# Minibinder mutants against tRNA pseudouridine synthase D

The target was tRNA pseudouridine synthase D from Enterobacterales.

Target sequence: MPNVFGIGGSNLQGRAALGANQYSGGADRNKRSFWLSAARSALFNQIVAERLKKADVNQVVDGDALQLAGRGSWFVATTEELAELQRRVNDKELMITAALPGCGEWGTQREALAFEQAAVAAETELQALLVREKVEAARRAMLLYPQQLSWNCGMTSP

Starting binder sequence: SLRVMIIIAINLLKDHPDDPEVIEMAKELYKEDKELFEKRIKTFAEMIGDPEIVEKFLKIVNS

Structure prediction before any mutation:
């Protein structure tokens, strides 16, 4: 019996096919995890992009998941706290997060959850892949600085 | 589908532009459908607000 999936390390087309067809089995588990991580990042980037279209990209909305700066923990913004939470985001004590979509709860609630779901609504195939592969949903802080383009000199000067 | 694989490849190029396996995957997908790949790169560049990424990624896949 030929091992058509055992050749995934020999060429990119085999690896791309394994990434797209992981449900057929036989894939390298490290490569599968790598490609699923990229799929999550693709959806995360779409959510971030939609958020950056807002007039005030730093505005905390009802139901946002806010991460303590320098920590992995986060909590859900409530309507009663929005003014104080906005101050803490402006002071860089808290970071607004976006979903890494997957199985289970995304972490946001109410307005923020609806926004995130709408942002990726057209990507049904990517979302289905993540759910089928049992990738757990998570939160990732939004990086407000364009670090990948070497913007640090002009923007980081006090 | 091919569209999904291209989306994944472009996001891998963003995060791992020097990874030979990522570059090879992107080149093979580019050969399979150049028009779709270019469209997805342009969409991605607009999404992240960086028009220079289009030239950068096309240079990689044509190398």
């Amino acid at each position: 019996m030929p091992n058509v999936f055992g050749i995934g390390g020999s060429n990119l087309q085999g690896r791309a096919a394994l990434g797209a067809n992981q449900y057929s089995g036989g894939a390298d588990r490290n490569k599968r995890s790598f490609w699923l991580s990229a799929a999550r990042s693709a959806l995360f980037n779409q959510i971030v992009a939609e958020r950056l279209k807002k007039a005030d990209v730093n505005q905390v909305v009802d139901g946002d998941a806010l991460q303590l700066a320098g920590r992995g923990s986060w909590f859900v913004a409530t309507t009663e706290e929005l003014a104080e939470l906005q101050r803490r985001v402006n002071d860089k004590e808290l970071m607004i997060t976006a979903a890494l979509p997957g199985c289970g709860e995304w972490g946001t609630q109410r307005e923020a959850l609806a926004f995130e779901q709408a942002a990726v609504a057209a990507e049904t195939e990517l979302q289905a892949l993540l759910v089928r592969e049992k990738v757990e949903a998570a939160r990732r802080a939004m990086l407000l600085y364009p670090q990948q383009l070497s913007w640090n000199c002009g923007m980081t000067s006090p | 589908s091919l569209r999904v694989m291209i989306i994944i490849a472009i996001n891998l190029l963003k995060d791992h532009p020097d990874d030979p396996e990522v570059i090879e995957m992107a080149k093979e997908l580019y050969k399979e459908d150049k028009e779709l790949f270019e469209k997805r790169i342009k969409t991605f560049a607009e999404m992240i607000g960086d028009p220079e990424i289009v030239e950068k990624f096309l240079k990689i896949v044509n190398s």

Every structure and every verdict on binding here was computed rather than measured.

## Helices 1 and 2 and their surroundings

The first mutant was S1Y+I7F+E21W+V22Y. In the starting binder, Ser1 hydrogen-bonded to target Glu125, Ile7 grazed the target, Glu21 formed a salt bridge with target Lys31, and Val22 rested against target Phe34. With these mutations engineered in, the target was predicted to find the binder a far looser partner. The mutant could not be placed reliably, and the start remained the working design. Four new aromatic rings may have crowded the interface, though none could be blamed individually.

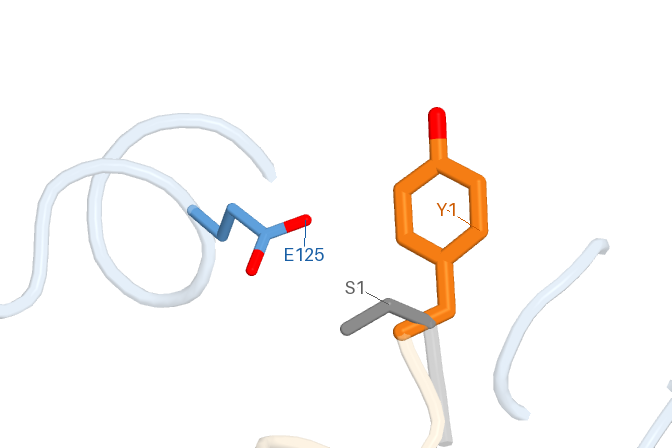
S1Y beside target Glu125, overlaid on the earlier pose, with the old side chain gray, the new one orange and target residues blue. Only one of the repeated predictions is pictured each time, with dashes for its possible hydrogen bonds; the description keeps to bonds found in a majority of the models.

L12A shortened a helix 1 leucine that lay against target Phe34 and Ala38. Given this mutation, predicted binding rose. The binder shifted, bringing its Ala12 against target Trp35 and its Glu21 into closer contact with target Lys31. A methyl group probably let the helix settle better beside the bulky tryptophan. This mutant became the working design.

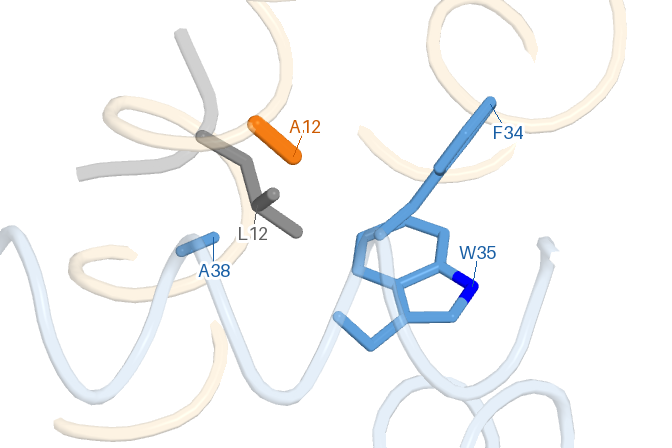
L12A with target Phe34, Trp35 and Ala38.

S1R+I7V+E21N+I48F replaced binder Ser1 and Glu21, the partners of target Glu125 and Lys31, along with two lightly engaged isoleucines. It left the modelled hold on the target far looser than the working design's. Binder Arg1 formed a salt bridge with target Glu125 and binder Phe48 met target Asn45 and Cys153, but the bridge to target Lys31 disappeared, as did the packing of binder Asn11 against target Ala38. The losses may have outweighed the gains, but the mutations' effects could not be separated.

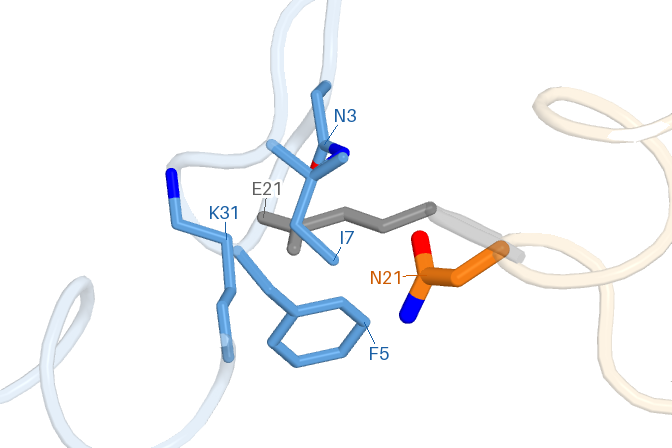
E21N with target Asn3, Phe5, Ile7 and Lys31.

R3H+M5F+E28V+L29Q changed binder Arg3, which paired with target Glu123; Met5, which lay against target Phe5 and Gln13; Glu28, which touched target Leu12; and Leu29, which had no lasting contact. According to the prediction, this mutant bound far worse than the working design. Binder His3 only skimmed the target, and the other new residues found no stable partner. Histidine, shorter than arginine and mostly neutral, lost the salt bridge, which plausibly contributed.

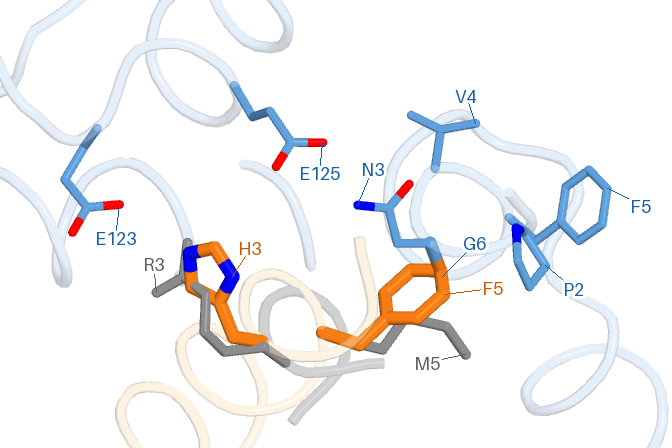
M5F and R3H, with target residues including Phe5, Glu123 and Glu125.

L29Y changed only binder Leu29, the helix 2 residue without a regular target partner. When it was introduced, the prediction showed looser binding. Tyrosine found no partner either, and binder Glu21 lost its salt bridge to target Lys31 as the pose moved. The effect was presumably indirect, perhaps through the packing of the binder's own helices.

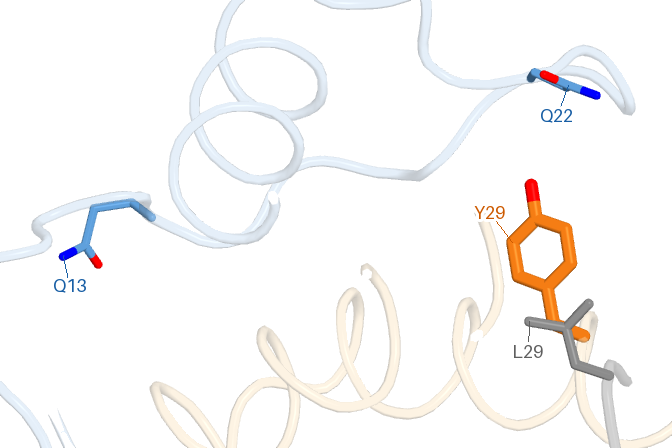
L29Y with target Gln13 and Gln22.

## The two ends of helix 1

H16P replaced the binder histidine that leaned on target Phe34 from the loop after helix 1. The computed interaction lost much of its strength against the working design. Binder Pro16 made no lasting contact, and the binder adopted a different pose. Proline removed an aromatic contact and restricted the backbone, and either change could have unsettled the loop.

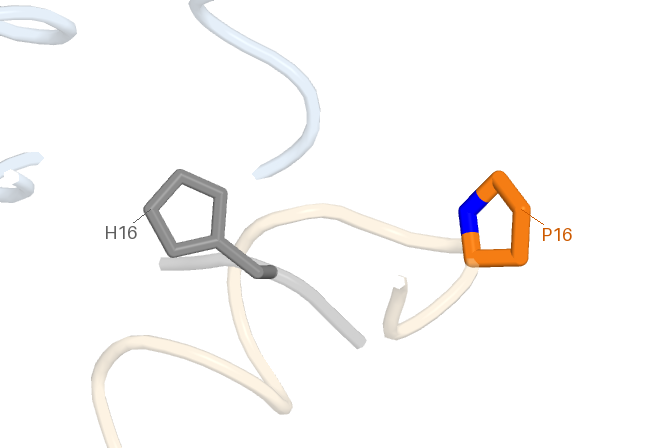
H16P, with the old binder overlaid on the new pose and no target residue near enough to draw.

D15S altered a binder aspartate that brushed target Ser37 and Ser41. The target was expected to find this mutant an essentially unchanged partner, and it was not kept. Serine did not engage the target. Elsewhere, binder Ile8 gained target Leu18 and binder Glu32 paired with target Arg15, while packing was lost at target Leu126 and Ala38. These changes may have cancelled out.

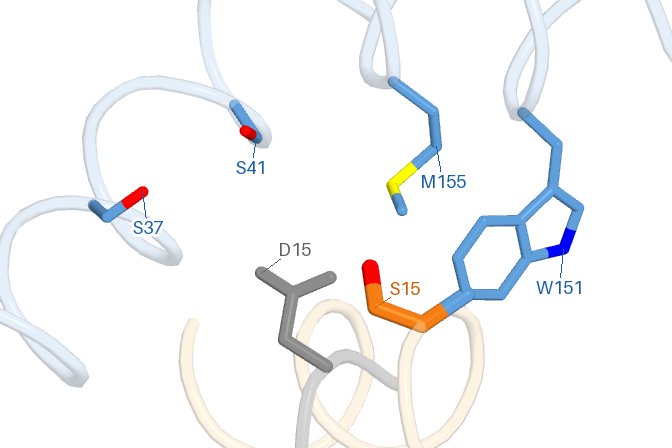
D15S with target Ser37, Ser41, Trp151 and Met155.

S1L replaced the binder's first residue, which hydrogen-bonded to target Glu125 through both backbone and side chain. Given leucine there, predicted binding dropped. Both bonds vanished, leaving only a glancing contact. A small hydroxyl-bearing residue seemed better suited to this carboxylate, consistent with the earlier mutants that included tyrosine or arginine here.

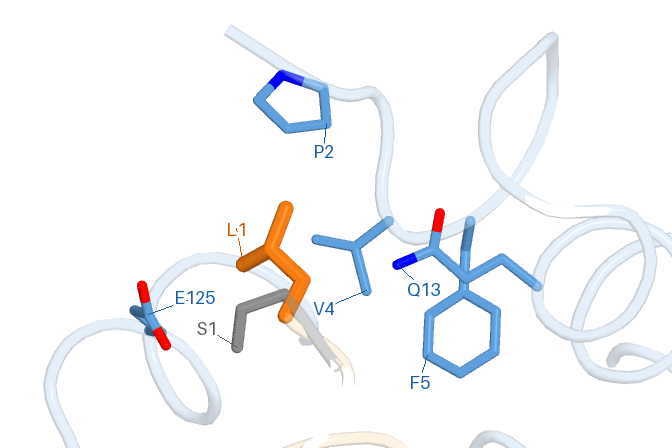
S1L with target Pro2, Val4, Phe5, Gln13 and Glu125.

## The nonpolar face and its neighbours

V4L enlarged a binder valine nestled against target Glu125 and Leu126. It left the computed hold looser than the working design's. Leucine touched the same residues from a shifted pose, so the contacts did not explain the loss. The longer side chain may simply have fitted less neatly.

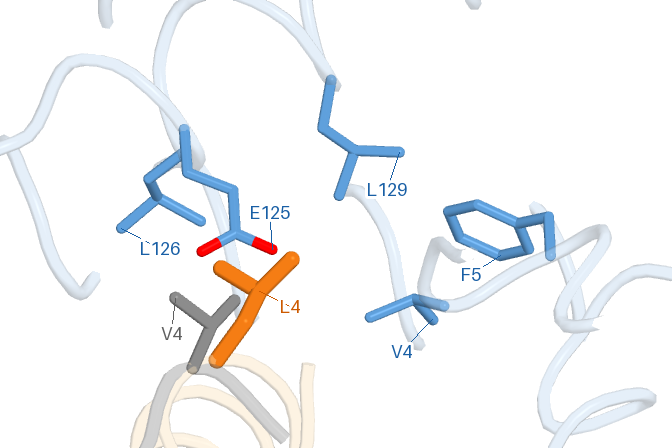
V4L with target Val4, Phe5, Glu125, Leu126 and Leu129.

L29N put a small polar residue in place of binder Leu29, which had no persistent target contact. According to the prediction, the mutant bound worse than the working design. The pose moved, and asparagine gained no partner. Together with the tyrosine result, this suggested that leucine supported the binder's own fold.

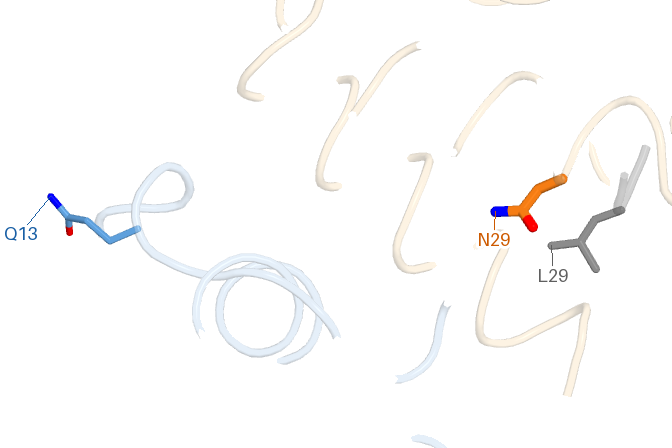
L29N with target Gln13.

D19P changed a binder loop aspartate at the edge of target Phe34. With proline introduced, the model showed far looser binding. No trustworthy pose emerged, so there were no contacts to interpret. As at binder position 16, the loop may have been unable to accommodate proline's rigid backbone.

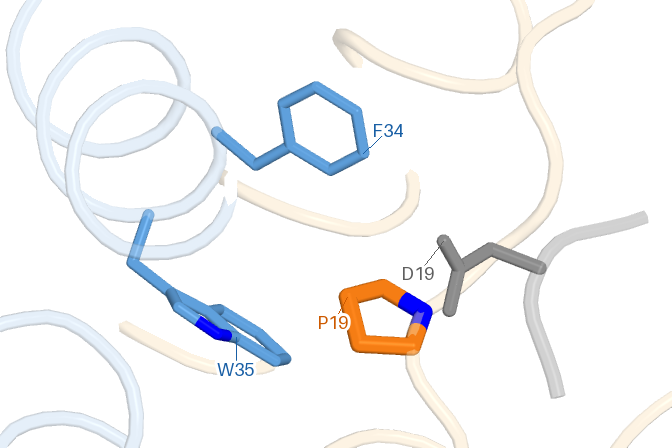
D19P overlaid on the earlier pose, with target Phe34 and Trp35.

I8V trimmed a binder isoleucine seated among target Trp35, Ala39 and Leu126. The predicted interaction lost strength against the working design. Valine kept target Trp35 and Ala39 and added Ala38, but no longer reached Leu126, and the salt bridge to target Lys31 broke. Isoleucine's extra carbon probably helped span this hydrophobic patch.

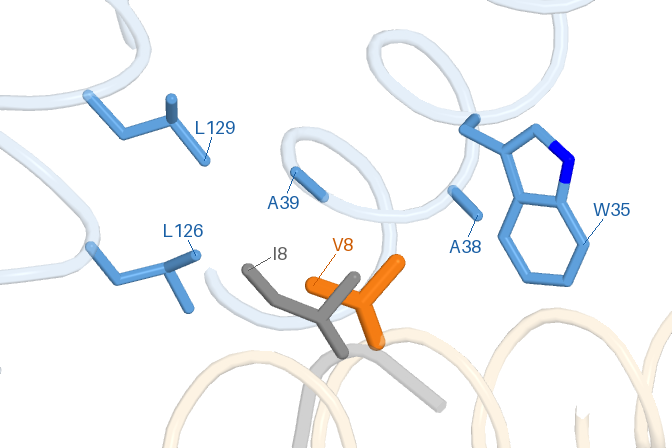
I8V with target Trp35, Ala38, Ala39, Leu126 and Leu129.

A12V enlarged the binder alanine facing target Trp35. With valine engineered in, the target was predicted to find the binder a far looser partner. Valine still met the tryptophan, but the pose shifted and binder Glu21 stopped packing against target Lys31. Since alanine outdid both leucine and valine, space here appeared tight, and valine's branching next to the backbone also tends to suit helices poorly.

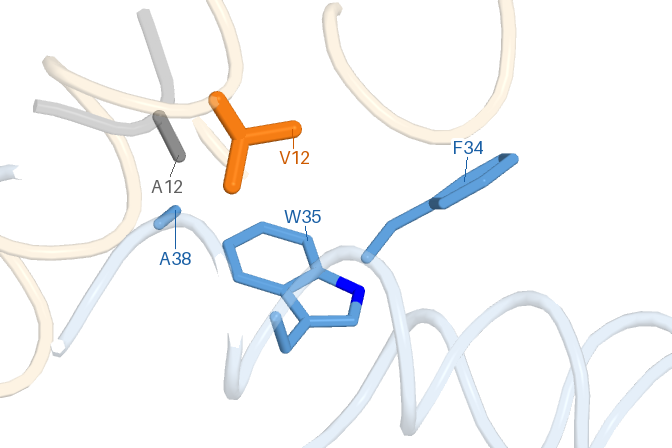
A12V with target Phe34, Trp35 and Ala38.

## Helices 2 and 3

M47I replaced a helix 3 methionine stretched across target Asn45, Gln46 and Ala49. Given this mutation, computed binding rose. Isoleucine packed only against target Asn45, and target Lys31 switched its salt bridge from binder Glu21 to binder Asp19. The contacts offered no clear explanation, although a less flexible side chain may have seated the helix better. M47I joined L12A in the working design.

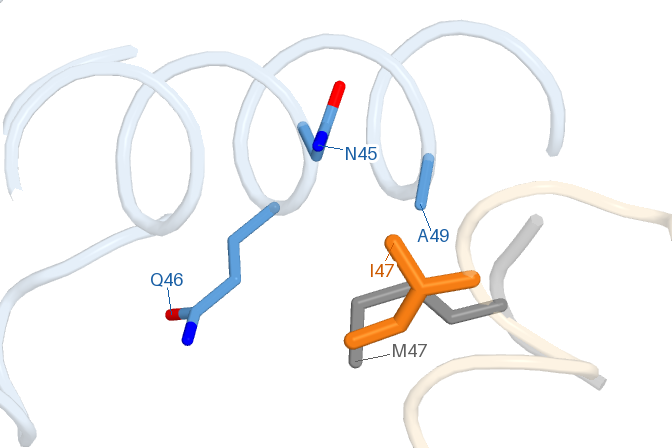
M47I with target Asn45, Gln46 and Ala49.

E28D shortened binder Glu28, which by then had no consistent target contact. It left the predicted hold about as it was, and was not carried forward. Aspartate also stayed clear of the target, so retaining the charge on a shorter side chain probably changed little.

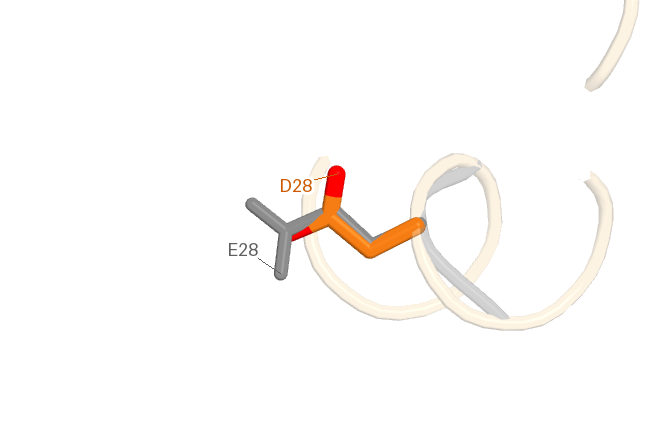
E28D, with the old binder overlaid on the new pose and no target residue within drawing range.

## Around target Ser41 and Asn45

N11E+E28D+I48L+K59N changed binder Asn11, which sat against target Ala38 and Ala42; Ile48, which brushed target Asn45 and Asn152; and the unengaged Glu28 and Lys59. According to the prediction, this mutant bound worse than the working design. Binder Glu11 kept both alanine contacts, reached target Ser41 and hydrogen-bonded to target Asn45, while the other new residues made little or no contact. The contacts did not account for the loss. Because E28D alone had been neutral, I48L or K59N might have disturbed the binder, but neither was isolated.

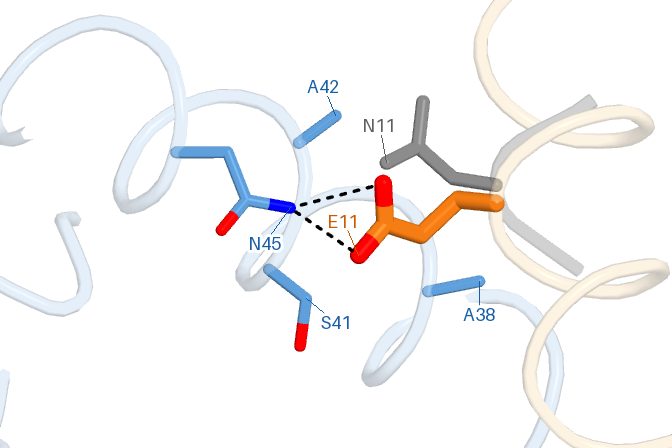
N11E with target Ala38, Ser41, Ala42 and Asn45.

N11E+D15Q+D19N+V22A changed the same binder Asn11, along with Asp15, which grazed target Ser41; Asp19, which paired with target Lys31; and Val22, which lay against target Trp35. When these were introduced, the prediction showed tighter binding, and all four were kept. Binder Glu11 again hydrogen-bonded to target Asn45, and binder Gln15 now bonded to target Ser41. Binder Asn19 and Ala12 settled against target Phe34, while binder Ala22 made only light contact. Longer polar side chains may have reached their partners as the smaller alanine made room beside the aromatic rings. The gain belonged to the set, since N11E had also appeared in a mutant predicted to be weaker.

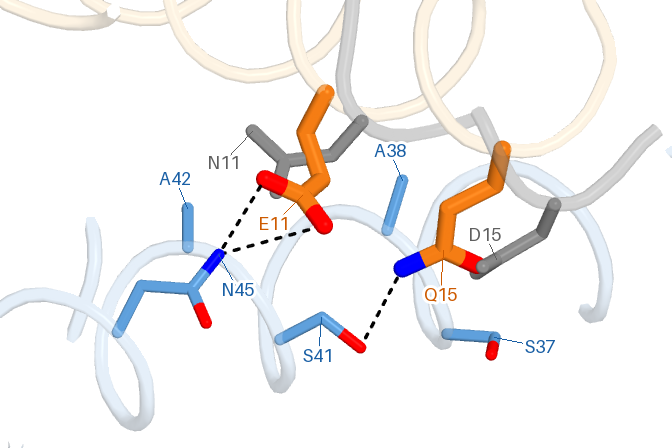
N11E and D15Q with target Ser37, Ala38, Ser41, Ala42 and Asn45.

## The whole interface

The best design carried N11E+L12A+D15Q+D19N+V22A+M47I and was predicted to bind far better than the start.

Final binder sequence: SLRVMIIIAIEALKQHPDNPEAIEMAKELYKEDKELFEKRIKTFAEIIGDPEIVEKFLKIVNS

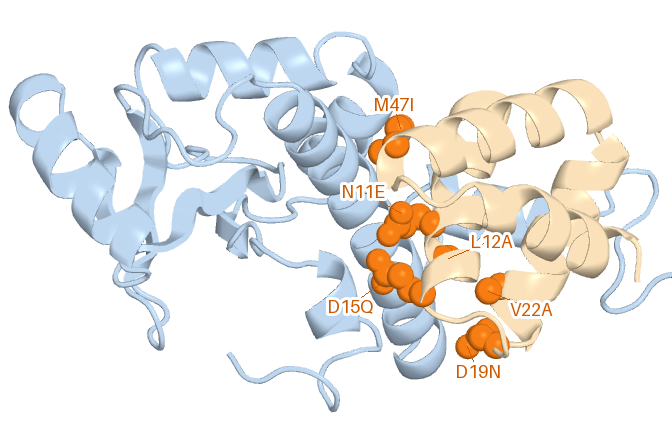
The final complex, with the target pale blue, the binder pale orange and the side chains that differ from the start as orange spheres.

The predictions favored a binder helix 1 with closely sized nonpolar side chains: Val4 against target Glu125, Ile8 spanning target Leu18, Trp35, Ala39 and Leu126, and a small Ala12 beside target Phe34 and Trp35. On helix 3 they preferred isoleucine to methionine at position 47, which in the final complex lay against target Asn45, Gln46 and Ala49.

Around this core, the favored design paired binder Ser1 with target Glu125, and binder Arg3, Glu21 and Glu32 with the opposite charges of target Glu123, Lys31 and Arg15, respectively. Binder His16 and Asn19 rested on target Phe34, while binder Glu11 and Gln15 hydrogen-bonded to target Asn45 and Ser41. Support for binder Glu11, Gln15, Asn19 and Ala22 came only as a group.

The predictions disfavored proline at binder positions 16 and 19, leucine at 1 or 4, valine at 8, added bulk at 12, and the tested replacements of Leu29, even though it stood clear of the target. Overall, they favored a close fit ringed by matched polar partners, and a new contact alone did not ensure a better design.